# Side chains at the interface of a BrnT toxin minibinder

The starting design is a 76-residue helical minibinder that lays its first two helices against a BrnT family toxin from Meiothermus ruber.

Target: MEVLNQMERAGTVLEMGGYWSLLPSADKNWEPNVIITAEIEGKIRRKHNVRPQEVHQALADPKRRSRPVMSEGENPVALVVGSTDAGRKLTMIVILLPDSLYLVSARTARAREIAEVHYE

Starting design: SEIEEMEKKIKKKMREYIEMLKEDIKKLDKKILKVYVKFDIWVYNQVKSLLGKNPVFKDDLNEIKTILEKAKKEVQ

Binder helix 1 follows the target's N-terminal helix from L4 to E15. Helix 2 touches that helix too, and reaches a surface of strands and loops around target P68, P76 and L96. All structures and binding effects described here are computed, not measured.

Each mutant is compared with the parent sequence, the best design up to that point. Residues belong to the binder unless labelled as the target's.

## Along the target's N-terminal helix

The mutant I3V+M6A+E23F+L50I is a poorer predicted binder. In the parent sequence, I3 and M6 cover target L4, while L50 rests on target Q6, R9 and A10. Trimming or reshaping these side chains may weaken the fit, but the mutant has no reliable pose to inspect.

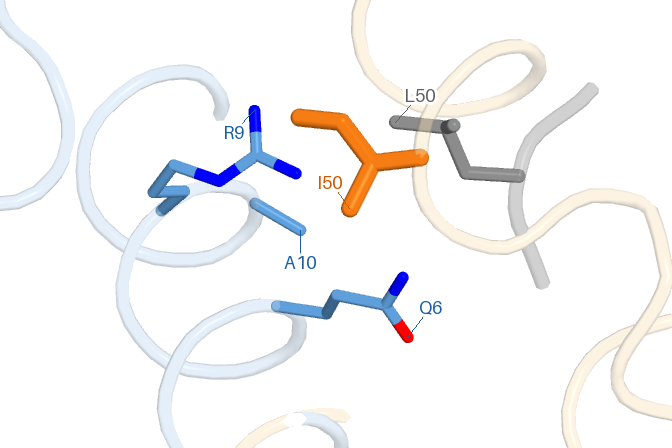
L50I beside target Q6, R9 and A10, with the old side chain gray, the new one orange and target residues blue. Only one of the repeated predictions is pictured each time, with dashes for its possible hydrogen bonds; only those that persist from model to model count as bonds in the text.

E2Q+E7Q+K13H is also a poorer predicted binder. Both glutamines keep the contacts of the glutamates they replace. H13 touches target L14 and E15 but lacks the lysine's salt bridge to the latter, a plausible cost since histidine is shorter and mostly uncharged.

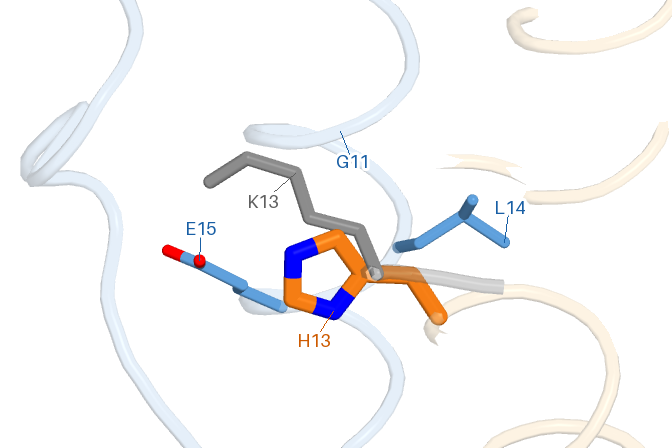
K13H with target G11, L14 and E15.

## The central face of helix 2

D24Q+I32T+V43A gives a better predicted binder and becomes the parent sequence. Positions 24 and 32 make no lasting target contact before or after. V43 lay against target V13, whereas A43 meets target M16, and F39 trades target G17 for P68 and V77. The smaller alanine may let helix 2 settle more snugly, although its effect is not isolated.

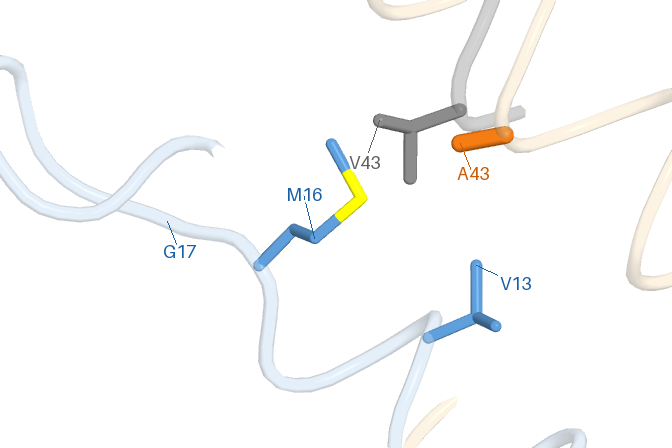
V43A with target V13, M16 and G17.

E7R+Y36W makes a poorer predicted binder. R7 still touches target M7, and W36 retains the tyrosine's partners, target Y19, L22 and P68. Charge reversal or the bulkier ring could be responsible; the contacts do not say.

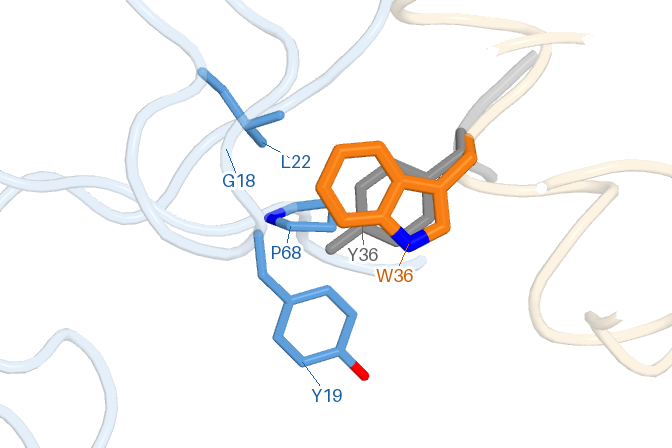
Y36W with target G18, Y19, L22 and P68.

E2R+K13R+K38R+F39L is a far poorer predicted binder. The arginines preserve the contact with target L4, the salt bridge to target E15 and the hydrogen bonds to target S71 and G73, though R38 leaves target P76. F39 had filled a pocket of target L22, P68, P76, V77, A78 and L96, of which leucine reaches only L22 and P76. An underfilled pocket is a likely cause.

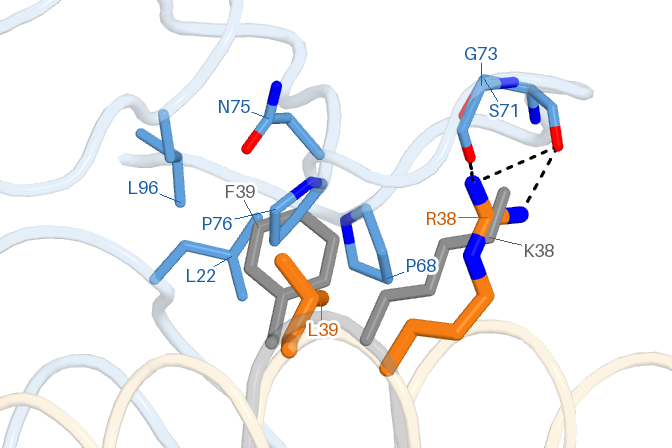
F39L and K38R with target L22, P68, S71, G73, P76 and L96.

With M6W+W42A+L50Q+L51V, the design is a much poorer predicted binder and cannot be placed with confidence. W42 had nestled among target M16, P24, W30, P76 and L96 and hydrogen-bonded to the backbone of target L97. Alanine can replace neither role, though the other substitutions, all facing the target helix, may share the blame.

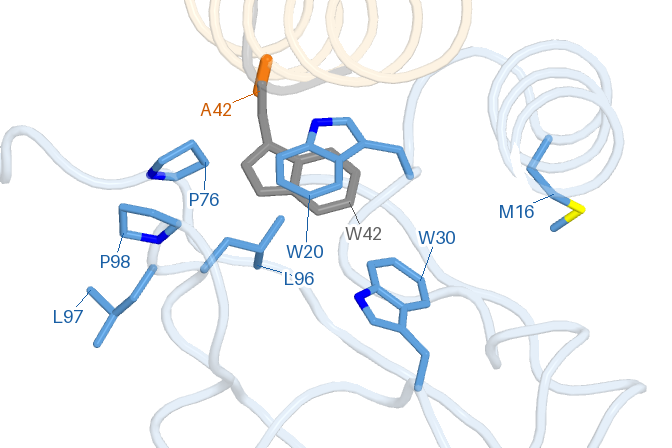
W42A with target M16, W30, P76, L96 and L97.

K38S+Q46Y+F57Y is likewise a far poorer predicted binder, with an uncertain pose. Serine is probably too short for the hydrogen bonds from K38 to target S71 and G73. Tyrosine also replaces the Q46 amide, which bonded to the backbone of target P98, and adds a hydroxyl where F57 met nonpolar target M7.

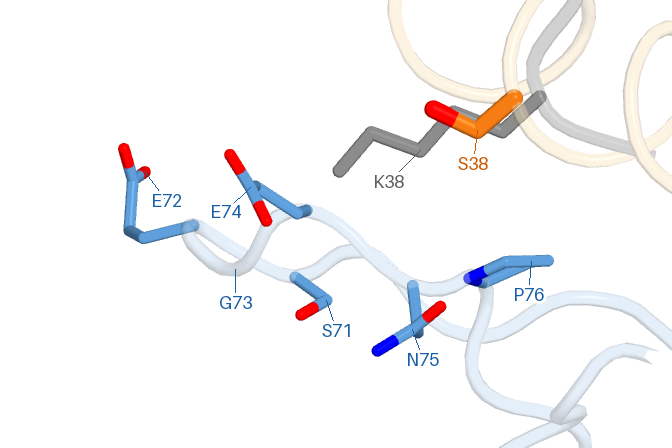
K38S beside the target loop from S71 to P76.

## The helix contacts and the pocket around target P68

I3E+L50K yields a much poorer predicted binder. Position 3 shifts from target L4 to V3, and K13 loses target L14. K50 keeps the leucine's neighbors, but brings positive charge near target R9. Both substitutions put charges on nonpolar contacts, which may make burial costly.

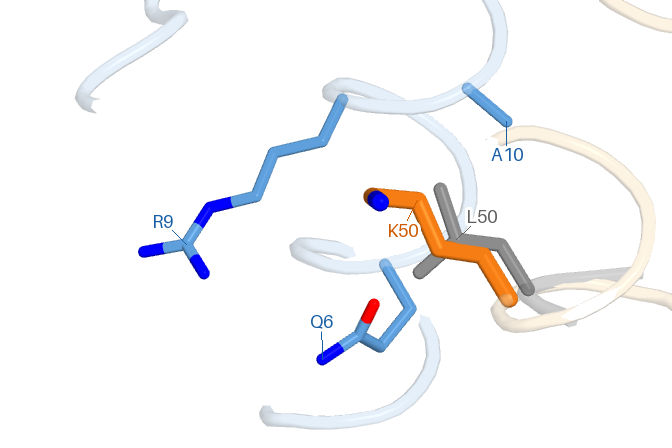
L50K with target Q6, R9 and A10.

E2I+F39Q+Q46G+L51V is a far poorer predicted binder. I2 and V51 keep their predecessors' partners, but G46 loses the glutamine's contacts. Q39 forms hydrogen bonds to the backbone of target M16 and L22 while abandoning most of the pocket. These bonds apparently cannot make up for the combined losses.

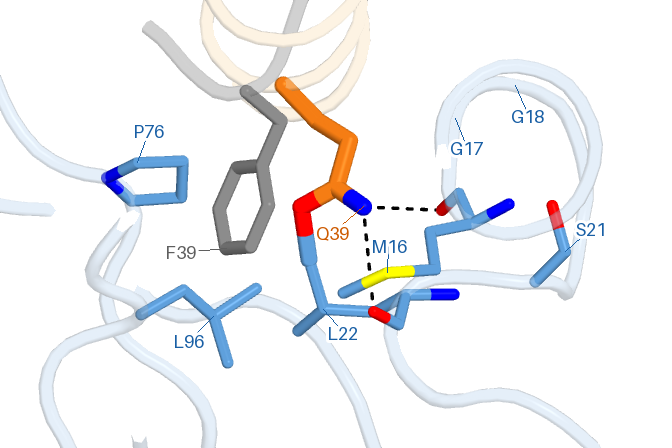
F39Q with target M16, G17, L22, P76 and L96.

F39M+L51F, too, is a much poorer predicted binder. F51 adds target Q6 to the leucine's contacts, but M39 retains only target P68, and W42 loses target W30. Being nonpolar seems insufficient at position 39, where a flexible chain does not reproduce a broad, flat ring.

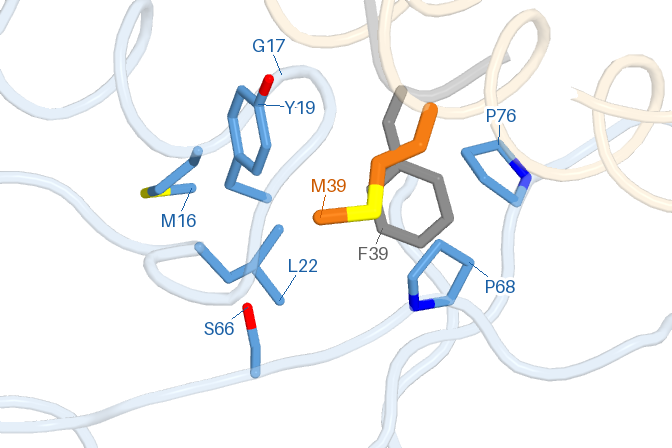
F39M with target M16, L22, P68 and P76.

I3Y+V35E is a better predicted binder and is carried forward. Isoleucine touched only target L4, whereas Y3 spreads across target V3, L4 and M7. E35 keeps the valine's contact with target M70 but gives up target P68. Wider coverage by the tyrosine is an appealing explanation, though either substitution could supply the gain.

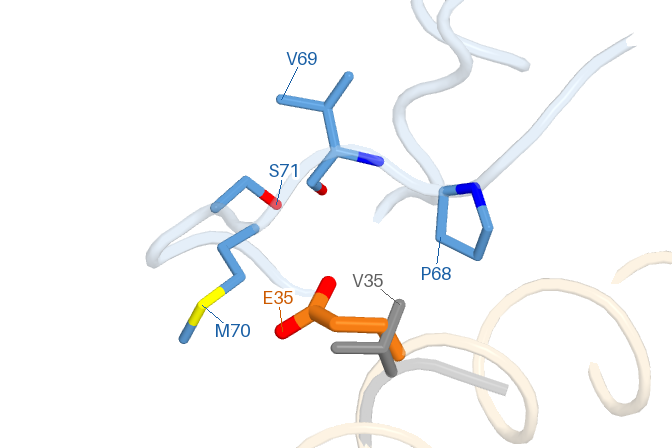
V35E with target P68, V69, M70 and S71.

M14F+E35Y+F39V+W42K produces a far poorer predicted binder with no dependable pose. It alters the contacts with target L14 and M70 and removes both rings that lie against target P76 and L96. A small valine and a charged lysine are presumably poor replacements there.

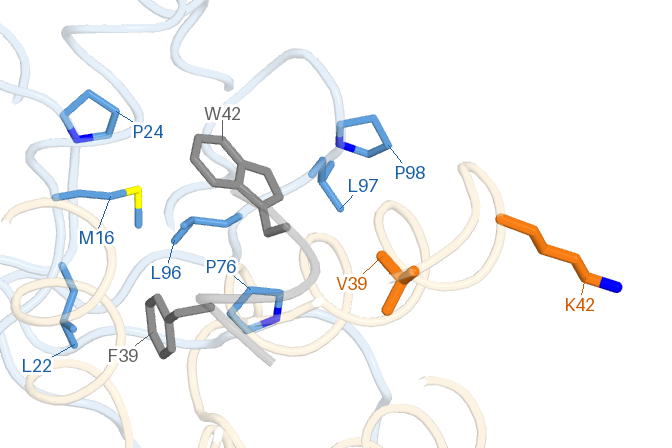
F39V and W42K, overlaid on the parent sequence's pose, with target L22, P24, P76 and L96.

K13Q+F39L is a much poorer predicted binder. Q13 replaces the salt bridge to target E15 with a hydrogen bond. L39 touches only target M16 and L22, and W42 loses target P24. Leucine again leaves much of the pocket uncovered, although the lost charge may also matter.

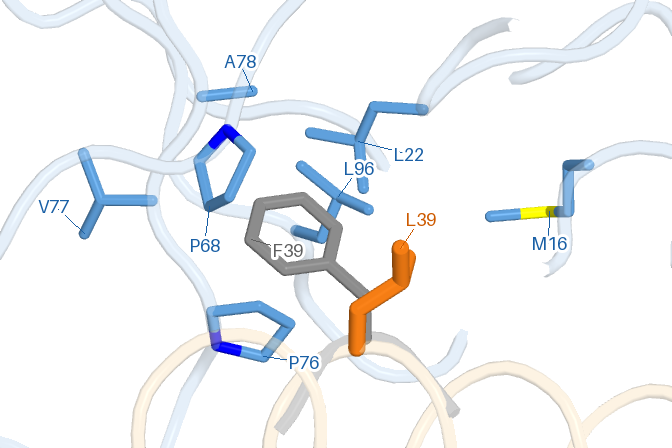
F39L with target M16, L22, P68, P76 and L96.

E2W+Y3M+Y36V+F39V gives a far poorer predicted binder. W2 only grazes target L4, and M3 loses target M7. V36 exchanges target L22 and P68 for Y19, while V39 holds just target L22 and P76. Coverage thus shrinks in separate regions, which probably explains the decline.

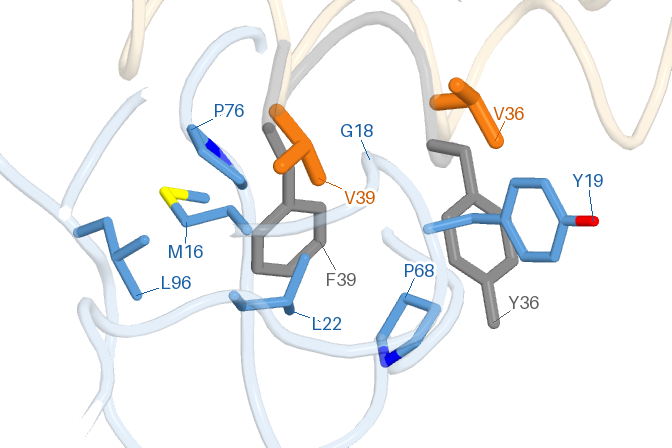
F39V and Y36V with target Y19, L22, P68, P76 and L96.

M14R+F39V+L51F is a much poorer predicted binder whose placement is unresolved. Besides shrinking the pocket residue, it introduces charge where M14 touched target L14 and bulk where L51 met target M7 and A10. Any of these could contribute.

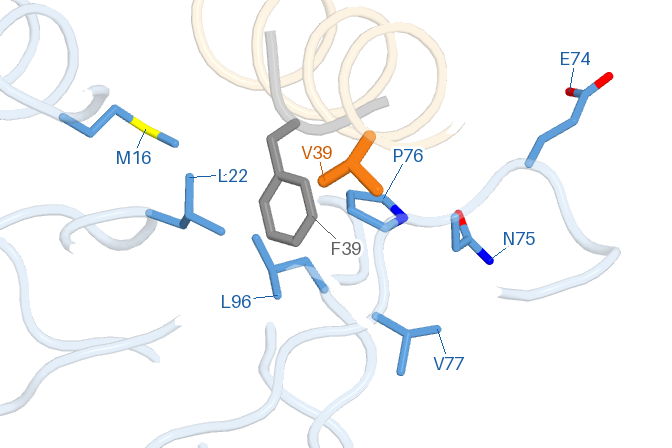
F39V, overlaid on the parent sequence's pose, with target L22, P76, V77 and L96.

## Around the edges of the interface

M20R+L50M is about as good a predicted binder as the parent sequence, which is retained. Position 20 swaps contact with target G17 for a hydrogen bond to the backbone of target L14. M50 covers target Q6, R9 and A10 just as leucine does, suggesting that another sizeable nonpolar chain is acceptable.

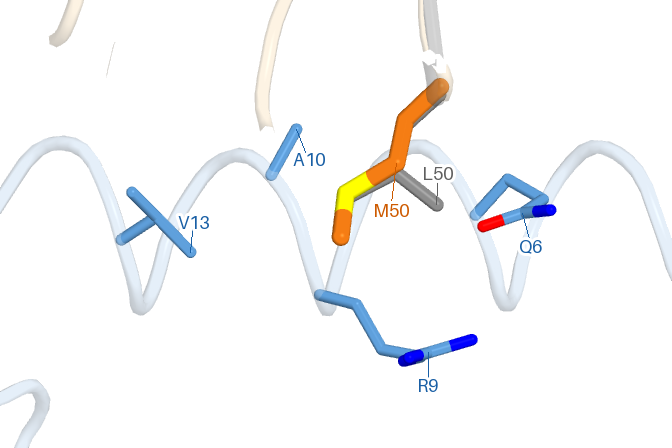
L50M with target Q6, R9, A10 and V13.

E2I+E35I is a far poorer predicted binder. I2 stays on target L4 and I35 adds target P68 to M70, while Y36 loses target L22. These small shifts hardly account for the drop; removing negative charge may play a part.

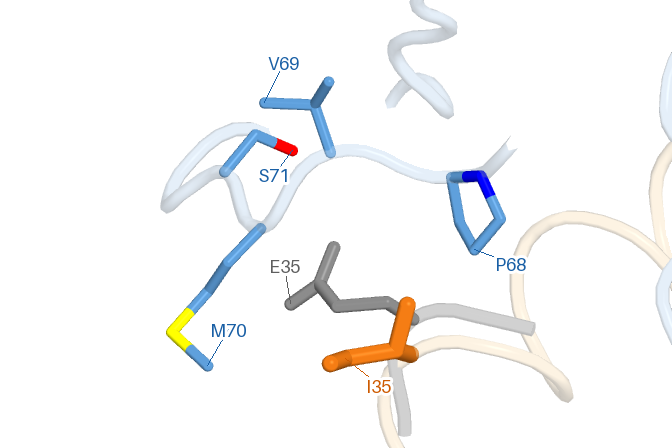
E35I with target P68, V69, M70 and S71.

Y17F+L21I+T66S+I67L is a better predicted binder and becomes the parent sequence. F17 touches target L14 as tyrosine did, and the other positions have no persistent target contact before or after. Elsewhere, K13 adds packing against target E15 and L51 reaches target Q6. Shedding a hydroxyl beside leucine, or repacking within the binder, may improve the fit.

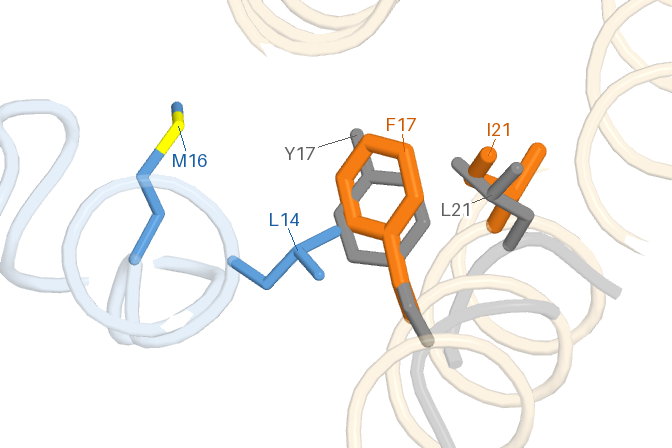
Y17F and L21I with target L14 and M16.

K27Q+L51F makes a much poorer predicted binder. Q27 loses the lysine's faint contact with target Y19, and F51 has the same partners as leucine. L28 and Y36 lose, respectively, packing and a hydrogen bond with target Y19, and E35 slips off target P68, a contact it had regained. The larger ring may displace helix 2, but K27Q cannot be excluded.

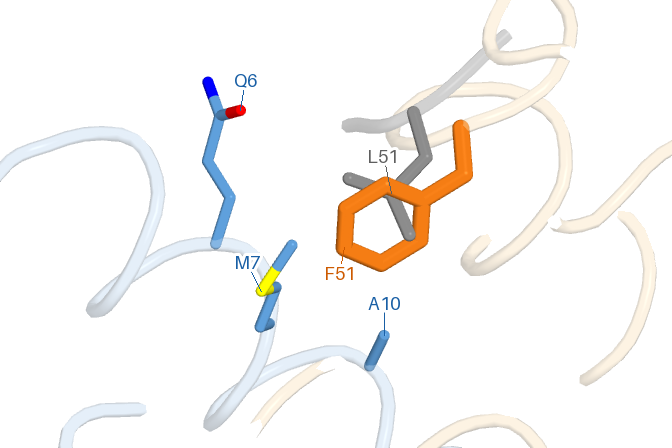
L51F with target Q6, M7 and A10.

## What the target wants from a binder

The best design combines I3Y+Y17F+L21I+D24Q+I32T+V35E+V43A+T66S+I67L. It is a far better predicted binder than the starting design, with a confidently modelled interface.

Final design: SEYEEMEKKIKKKMREFIEMIKEQIKKLDKKTLKEYVKFDIWAYNQVKSLLGKNPVFKDDLNEIKSLLEKAKKEVQ

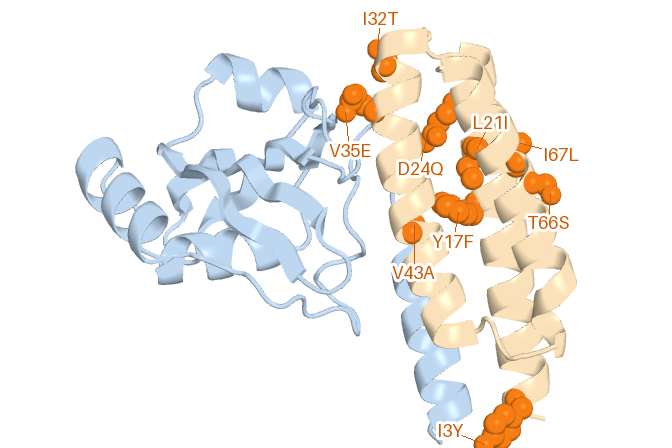
The final complex, with the target pale blue, the binder pale orange and side chains that differ from the start as orange spheres.

Since substitutions always came in groups, individual preferences are inferences. The predictions most consistently favor F39 in the pocket around target L22, P68, P76 and L96: every mutant with leucine, methionine, valine or glutamine there is a far poorer predicted binder. Beside it they favor large aromatics at Y36 and W42, a small A43, and K38 and Q46 for hydrogen bonds to target loops.

Along the target helix, the predictions favor Y3 and F17 against nonpolar side chains, K13 paired with target E15, leucine or methionine at position 50, and leucine at 51. They also favor keeping E2 and E35, although the contacts do not show why.

They disfavor shrinking the aromatics of helix 2, placing charge at positions 3 and 50, removing the charge at 13, and making position 51 larger or smaller.